Designing a minibinder against a plant cyclin-dependent kinases regulatory subunit

The target is the cyclin-dependent kinases regulatory subunit from Mesangiospermae.

Target sequence: MGQIQYSDKYFDDTFEYRHVVLPPDTAKLLPKNRLLSENEWRAIGVQQSRGWVHYAIHRPEPHIMLFRRTLNYQQPQQQQENHAQNVLAK

Starting binder sequence: NLSPREQAVIVIGELKKAELVEILKKDPKVNKTLILSGIIILEFQIKQAYKKFKNSKSFEEFVSGVQKELSKQVKIIAKKMIAKAAAQ

The predicted pose of the binder on its target:
Amino acid sequence: MGQIQYSDKYFDDTFEYRHVVLPPDTAKLLPKNRLLSENEWRAIGVQQSRGWVHYAIHRPEPHIMLFRRTLNYQQPQQQQENHAQNVLAK
Amino acid sequence: NLSPREQAVIVIGELKKAELVEILKKDPKVNKTLILSGIIILEFQIKQAYKKFKNSKSFEEFVSGVQKELSKQVKIIAKKMIAKAAAQ
Repeated sequence: MGQIQYSDKYFDDTFEYRHVVLPPDTAKLLPKNRLLSENEWRAIGVQQSRGWVHYAIHRPEPHIMLFRRTLNYQQPQQQQENHAQNVLAK
Repeated sequence: NLSPREQAVIVIGELKKAELVEILKKDPKVNKTLILSGIIILEFQIKQAYKKFKNSKSFEEFVSGVQKELSKQVKIIAKKMIAKAAAQ
């Protein structure tokens, strides 16, 4: 069974970053050469907290999606507790 | 046209990416997906190293700083990818 693999986070002064590696069945759902909206990448099965932006295409391996989010993007603490299920895609 | 510092960081970056690949290939639990993931993270760190040292007072200080930083990052990334592979 192919699962979406979520990278550890990495950072610069402004953003936190993550990439996901899509299995073949999911990767065939990606439109070519186009950035996806939040609703679109959720629809294909990517599960991560709010605020992540599909910001660039990784052309050598197009089944890898590159995401970033501003470091100041924080949910209220009650919402973060309600998102405990996001442990899989932190 | 690329500056001497930009040219240097490209050459250093290619050598460090090759080094990371060689480290990860030695571990049979590390698959191609983890190697690619590690390379993406290292490519990010190469850009950060350029930014960190671009205003060094000499070319020699620039090269030394970038090399030391990327050697550190290769070790960190390799350790994390090996740990991920062992947990699977």

All structures and outcomes here are computed, and no statement about binding has been tested by experiment.

What happens when the binder's second helix takes Leu36→Gln + Ile41→Leu? Predicted binding is much weaker. In the starting design, our first reference, Leu36 rests against the target's Glu61, and Ile41 against its Tyr10 and His19. The variant has no reliable bound arrangement, so its contacts cannot be read. One swap adds polarity and the other moves a branch in the side chain, but this step cannot separate their effects.

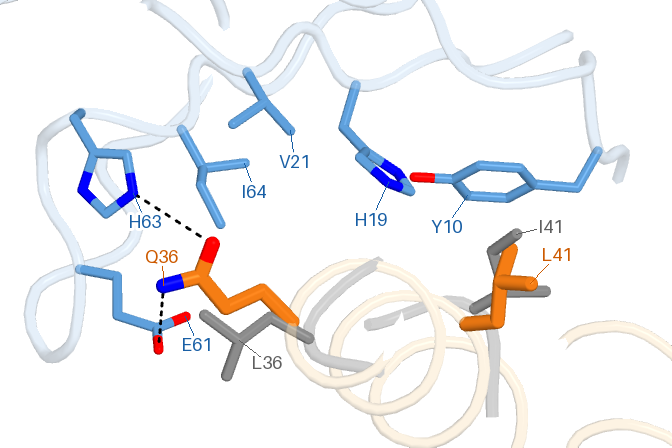
Leu36→Gln + Ile41→Leu near the target's Tyr10, His19 and Glu61, with old side chains in gray, new ones in orange and target residues in blue. Throughout, dashed lines are the polar contacts of just the one model drawn; some don't hold up in repeat predictions, and the text doesn't count them.

How does the binder fare with Ile41→Gln alone? Its predicted affinity is lower. Glutamine still lies against the target's Tyr10 but loses the contact isoleucine makes with His19. A branched hydrocarbon probably fills the space by these rings better than a flexible chain with a polar tip.

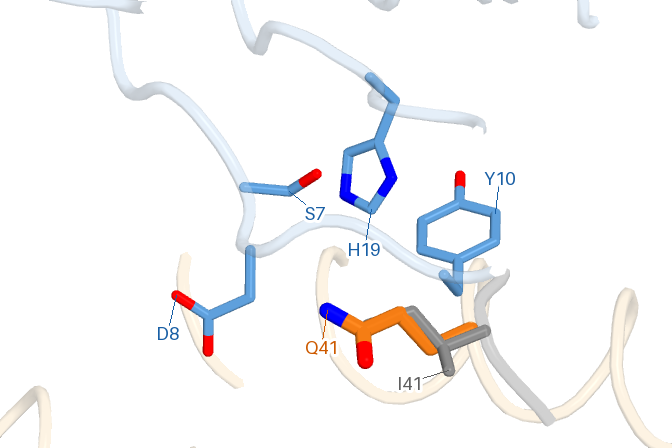
Ile41→Gln with the target's Ser7, Asp8, Tyr10 and His19.

What do bulkier aromatic side chains do in helix 2, as in Leu36→Phe + Phe44→Trp? The predicted effect is strongly negative. In the reference, Leu36 meets the target's Glu61, while Phe44 lies across its Tyr10, Phe11, Asp12 and Tyr17. The variant cannot be placed on the target with confidence. Crowding is a plausible cause, and either position could be responsible.

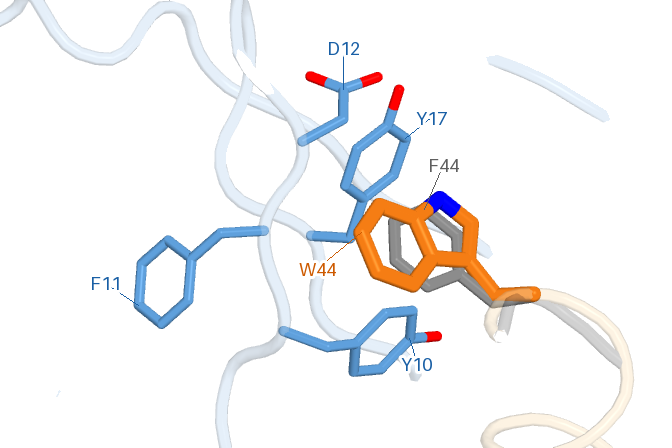
Phe44→Trp, laid onto the earlier design's pose, with the target's Tyr10, Phe11, Asp12 and Tyr17.

Does a single added methyl group, Ser37→Thr, make a difference in the same helix? It does, and predicted binding is weaker. Both serine and threonine touch the target's His19 and form a hydrogen bond with it, so the contacts do not explain the drop. Space may be tight here, or threonine's branch may sit less comfortably in a helix.

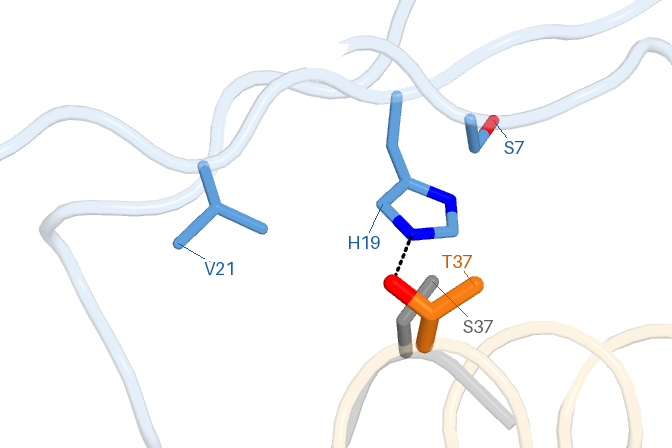
Ser37→Thr beside the target's Ser7, His19 and Val21.

What follows from Leu36→His + Ile40→Tyr, about a helical turn apart? Predicted affinity is far lower. The reference's Ile40 nestles among the target's His19, His58 and Ile64, with Leu36 nearby against Glu61. Once both become rings bearing polar groups, no dependable binding mode emerges. This patch may prefer aliphatic side chains, though neither swap is tested by itself.

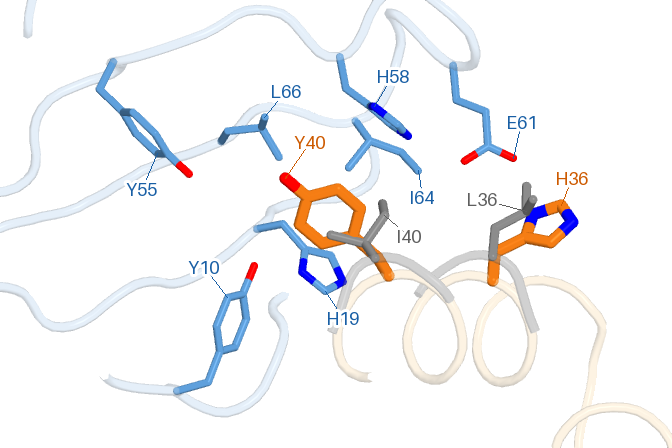
Leu36→His + Ile40→Tyr, with target residues including His19, His58, Glu61 and Ile64.

And if the binder carries Leu36→Met + Phe44→Asn? Predicted binding becomes much weaker. The modelled complex is too uncertain to show what replaces the contacts of Leu36 with the target's Glu61, or of Phe44 with the patch around its Tyr10 and Tyr17. Methionine remains hydrophobic, whereas asparagine gives up a whole aromatic ring. That makes position 44 the likelier cause on chemical grounds alone.

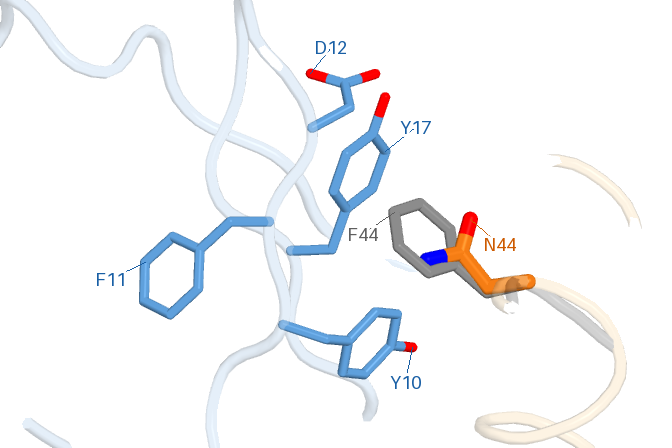
Phe44→Asn, laid onto the earlier design's pose, near the target's Tyr10, Phe11, Asp12 and Tyr17.

What comes of exchanging polar residues for other polar residues in helix 2, with Ser37→Asn + Gln48→His? This step has a large negative predicted effect. Ser37 hydrogen-bonds to the target's His19 in the reference, while Gln48 only grazes its Asp12. The variant's position on the target is unresolved. The closer involvement of Ser37 makes it the natural suspect, but the pair cannot establish that.

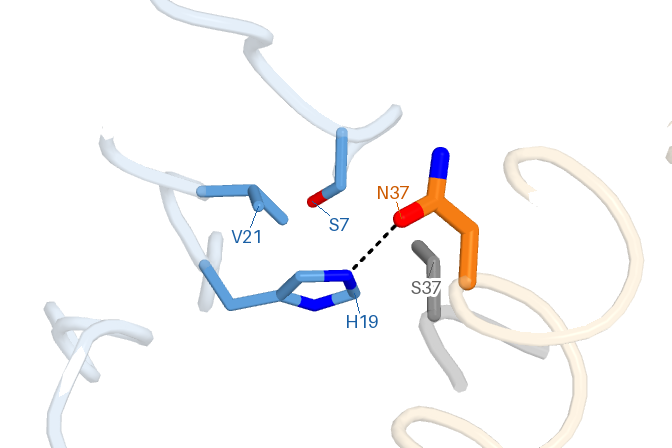
Ser37→Asn near the target's Ser7, His19 and Val21.

What does Gln67→Glu do in the binder's third helix? Predicted affinity is higher, and this design becomes the reference, so Glu67 is carried forward. Neither the old nor the new residue has a lasting contact with the target. The negative charge might steady the lysine-rich binder, but contacts at this position offer no explanation.

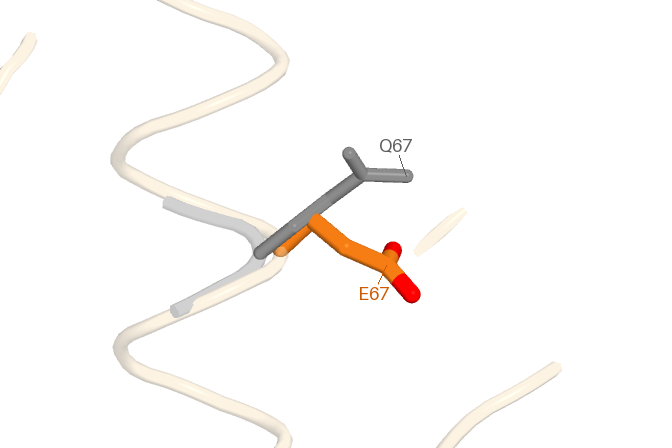
Gln67→Glu, with no target residue close enough to be drawn.

How does the new reference respond to Ile40→Tyr + Lys84→Tyr, in helices 2 and 3? Predicted binding is far weaker. Ile40 sits against the target's His19, His58 and Ile64, and Lys84 forms a salt bridge with its Asp8 and a hydrogen bond to the backbone of its Tyr6. In the variant, the binder lies differently on the target and neither tyrosine holds a contact. Extra bulk at position 40, the lost charge at position 84, or both could be behind this.

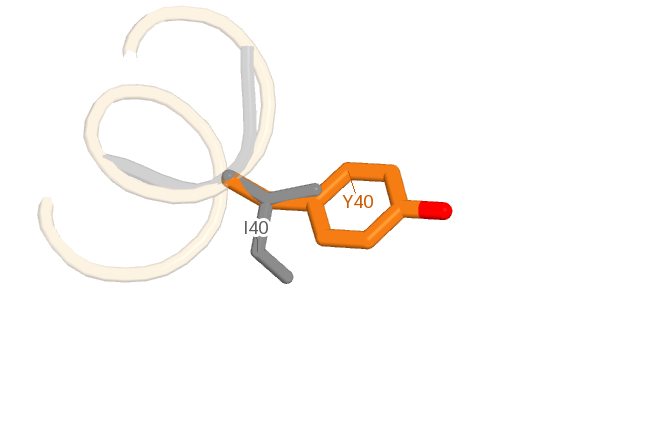
Ile40→Tyr, with the old binder laid onto the new pose and no target residue near enough to be drawn.

What if position 44 stays hydrophobic but loses its ring, through Phe44→Leu? The result is a much lower predicted affinity. Leucine keeps the target's Tyr10 and Tyr17 but no longer reaches Phe11 or Asp12. The binder's Gln48 now touches Asp12, while its Ile41 loses the target's His19 and its Lys84 loses the bond to the Tyr6 backbone. Phenylalanine's broad, flat ring seems to help seat the rest of the interface.

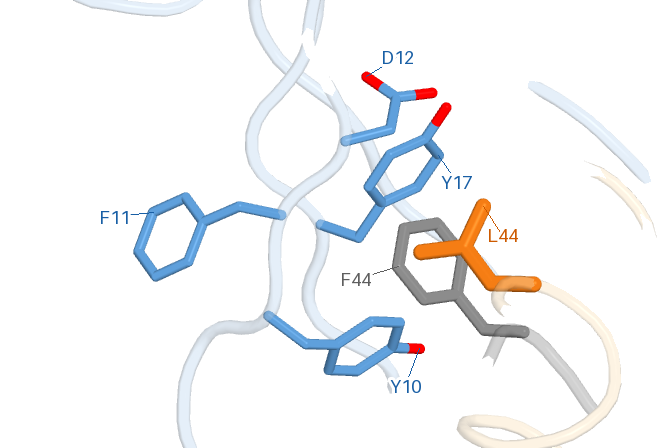
Phe44→Leu with the target's Tyr10, Phe11, Asp12 and Tyr17.

Where does Arg5→Lys + Met81→Gln, in the binder's first and third helices, lead? It leads to stronger predicted binding, and both swaps join the reference. Neither position engages the target consistently, before or after. The first swap preserves a positive charge and the second makes a hydrophobic residue polar. Any benefit is presumably indirect, and it cannot be assigned to one of them.

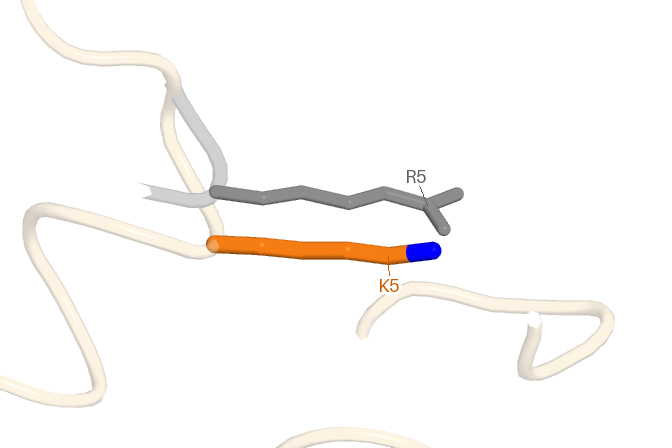
The binder's Arg5→Lys, with no target residue within drawing range.

What about a larger ring with no accompanying change, Phe44→Trp? Predicted affinity is much lower. Tryptophan keeps phenylalanine's contacts with the target's Tyr10, Phe11, Asp12 and Tyr17, and even adds a hydrogen bond to the Phe11 backbone. The contacts therefore fail to account for the result, although the larger ring may fit with some strain. An extra hydrogen bond need not improve a design.

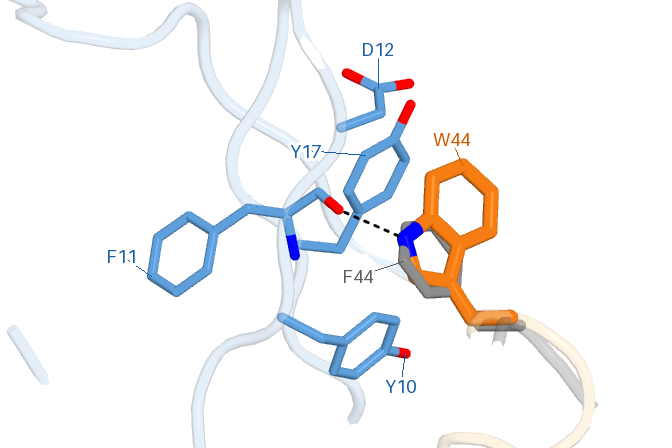
Phe44→Trp against the target's Tyr10, Phe11, Asp12 and Tyr17.

How does a compact, branched side chain do there, with Phe44→Ile? The predicted effect is negative and large. Phenylalanine's contacts around the target's Tyr10 and Tyr17 give way to a complex too uncertain to interpret. Taken with leucine and tryptophan, this suggests that the site needs a particular size and shape as well as hydrophobicity.

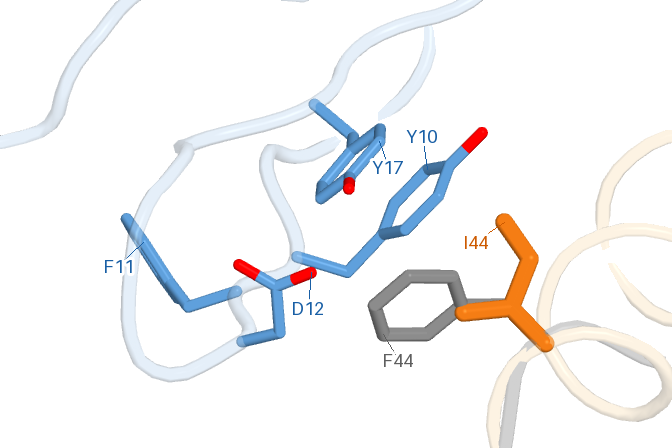
Phe44→Ile, laid onto the earlier design's pose, beside the target's Tyr10, Phe11, Asp12 and Tyr17.

What is the effect of putting a charge into the binder's first helix with Val11→Lys? The predicted effect is positive, and Lys11 stays in the reference from here on. Neither valine nor lysine makes a persistent contact with the target, so a direct interaction does not explain the gain. Lysine generally suits helices and exposed surfaces better than valine, which may help the binder's own fold.

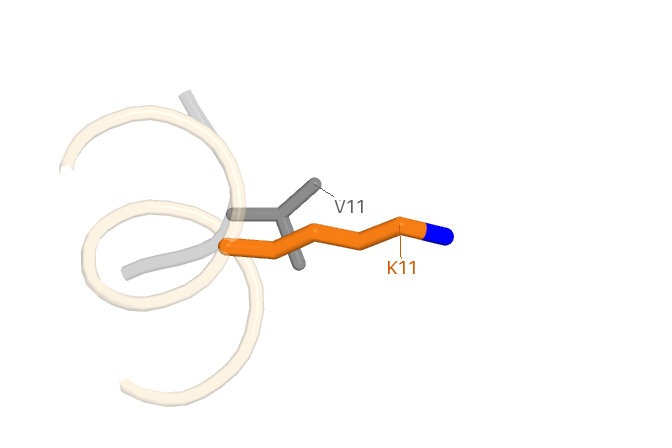
The binder's Val11→Lys, with no target residue close enough to appear.

Does the same residue behave similarly in helix 2, as Ile41→Lys? Here predicted binding is weaker. Like glutamine earlier, lysine keeps the target's Tyr10 and loses His19. The salt bridge between the binder's Lys84 and the target's Asp8 also disappears. A long, charged side chain appears to be a poor substitute for isoleucine's compact packing.

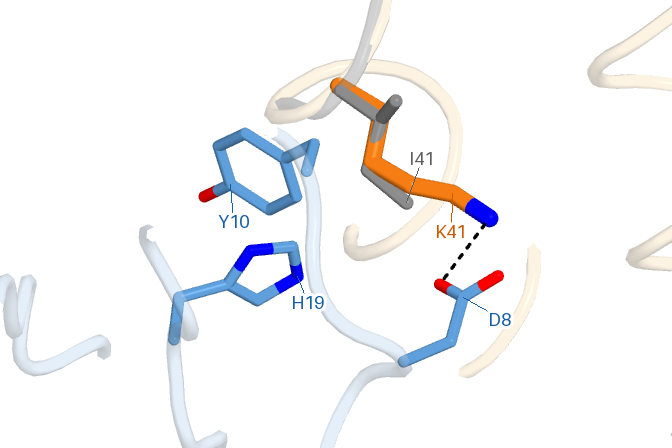
Ile41→Lys near the target's Asp8, Tyr10 and His19.

How does Ile41→Gln play out now that the reference has changed elsewhere? Predicted affinity is far lower, a larger setback than this swap caused in the starting design. Once more the contact with the target's Tyr10 survives and the one with His19 does not. The repeated pattern suggests that position 41 needs to pack against both rings.

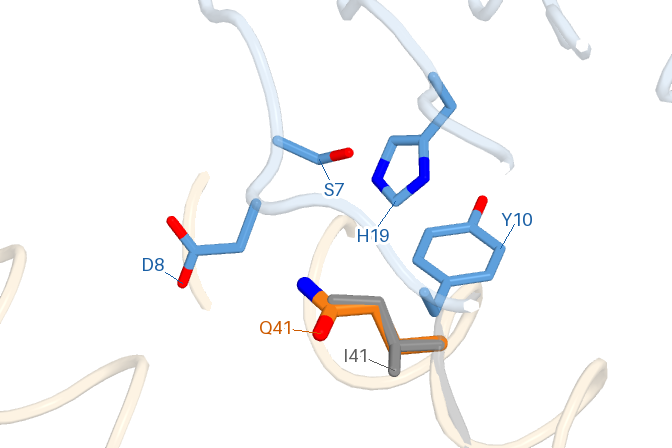
Ile41→Gln alongside the target's Ser7, Asp8, Tyr10 and His19.

What happens in helix 3 when Lys84→Ser brings in a short, neutral side chain? The predicted effect is negative. Lysine's salt bridge to the target's Asp8 and its hydrogen bond to the Tyr6 backbone both go, and serine makes no lasting contact in their place. Reach and positive charge probably both matter for engaging this target loop.

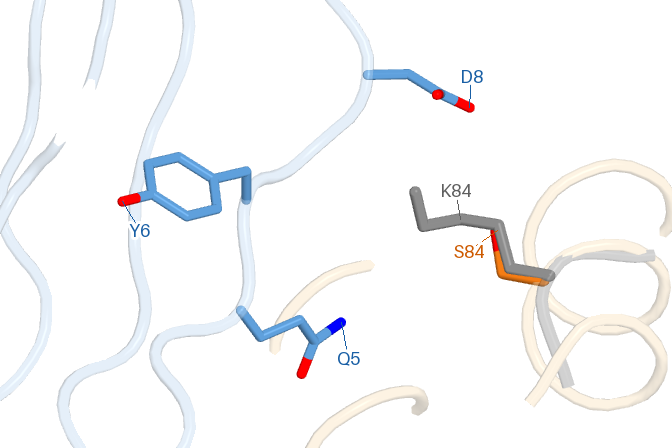
Lys84→Ser with the target's Gln5, Tyr6 and Asp8.

Does the current reference respond any differently to Phe44→Leu? No, predicted binding is again much weaker. Leucine holds the target's Tyr10 and Tyr17 and loses Phe11 and Asp12, with the binder's Gln48 again touching Asp12. This time the more distant loss is between the binder's Thr33 and the target's Gln5. The remote effects vary, but the smaller side chain consistently covers less of the patch.

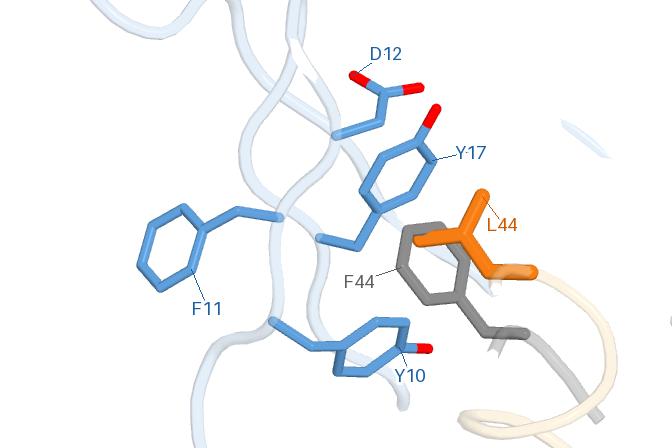
Phe44→Leu among the target's Tyr10, Phe11, Asp12 and Tyr17.

What does Ser37→Asn do by itself? It makes predicted affinity much lower. In this reference, Ser37 touches the target's His19 and hydrogen-bonds to it through both side chain and backbone. Asparagine keeps the packing and a hydrogen bond but loses the backbone bond. The binder's Thr33 also loses the target's Val21, and its Lys84 loses the Tyr6 backbone. Together with the threonine result, this suggests little room for anything larger than serine.

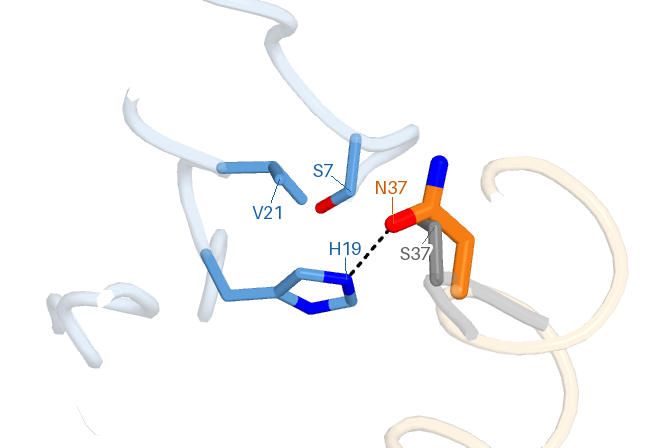
Ser37→Asn with the target's Ser7, His19 and Val21.

The best design overall is the reference carrying Arg5→Lys + Val11→Lys + Gln67→Glu + Met81→Gln. Its predicted binding is far stronger than that of the starting design, and its interface is modelled with confidence.

Final binder sequence: NLSPKEQAVIKIGELKKAELVEILKKDPKVNKTLILSGIIILEFQIKQAYKKFKNSKSFEEFVSGVEKELSKQVKIIAKKQIAKAAAQ

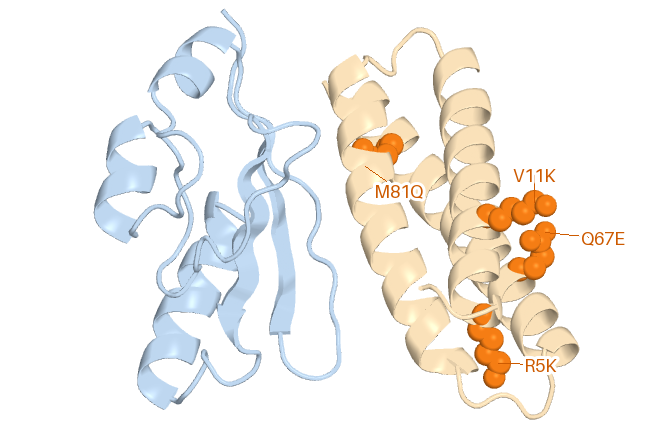
The whole final complex, with the target in pale blue, the binder in pale orange and the side chains that differ from the start as orange spheres.

So what does this target want from a binder? The predictions favor a largely hydrophobic helix face laid across the target's strands and neighboring loops. On the binder, position 44 does best as phenylalanine, covering the target's Tyr10, Phe11, Asp12 and Tyr17. Position 41 favors isoleucine, reaching Tyr10 and His19, and position 37 favors a small serine that hydrogen-bonds to His19. In helix 3, a long, positively charged Lys84 suits the target's Asp8 and Tyr6 backbone.

The binder's Ile40, against the target's His19, His58 and Ile64, and its Leu36, against Glu61 and now Ile64, also look worth keeping as aliphatic residues, although they change only in paired swaps. At the edge, the binder's Thr33 meets the target's Gln5 and Val21, and its Gln88 hydrogen-bonds to Gln5 in the final model. Neither position is tested.

The predictions argue against enlarging Ser37, putting polar or charged side chains at position 41, replacing Phe44 with something smaller or larger, and removing the charge and reach of Lys84. They favor preserving this contact surface and looking for gains at positions that do not touch the target, where every retained swap lies.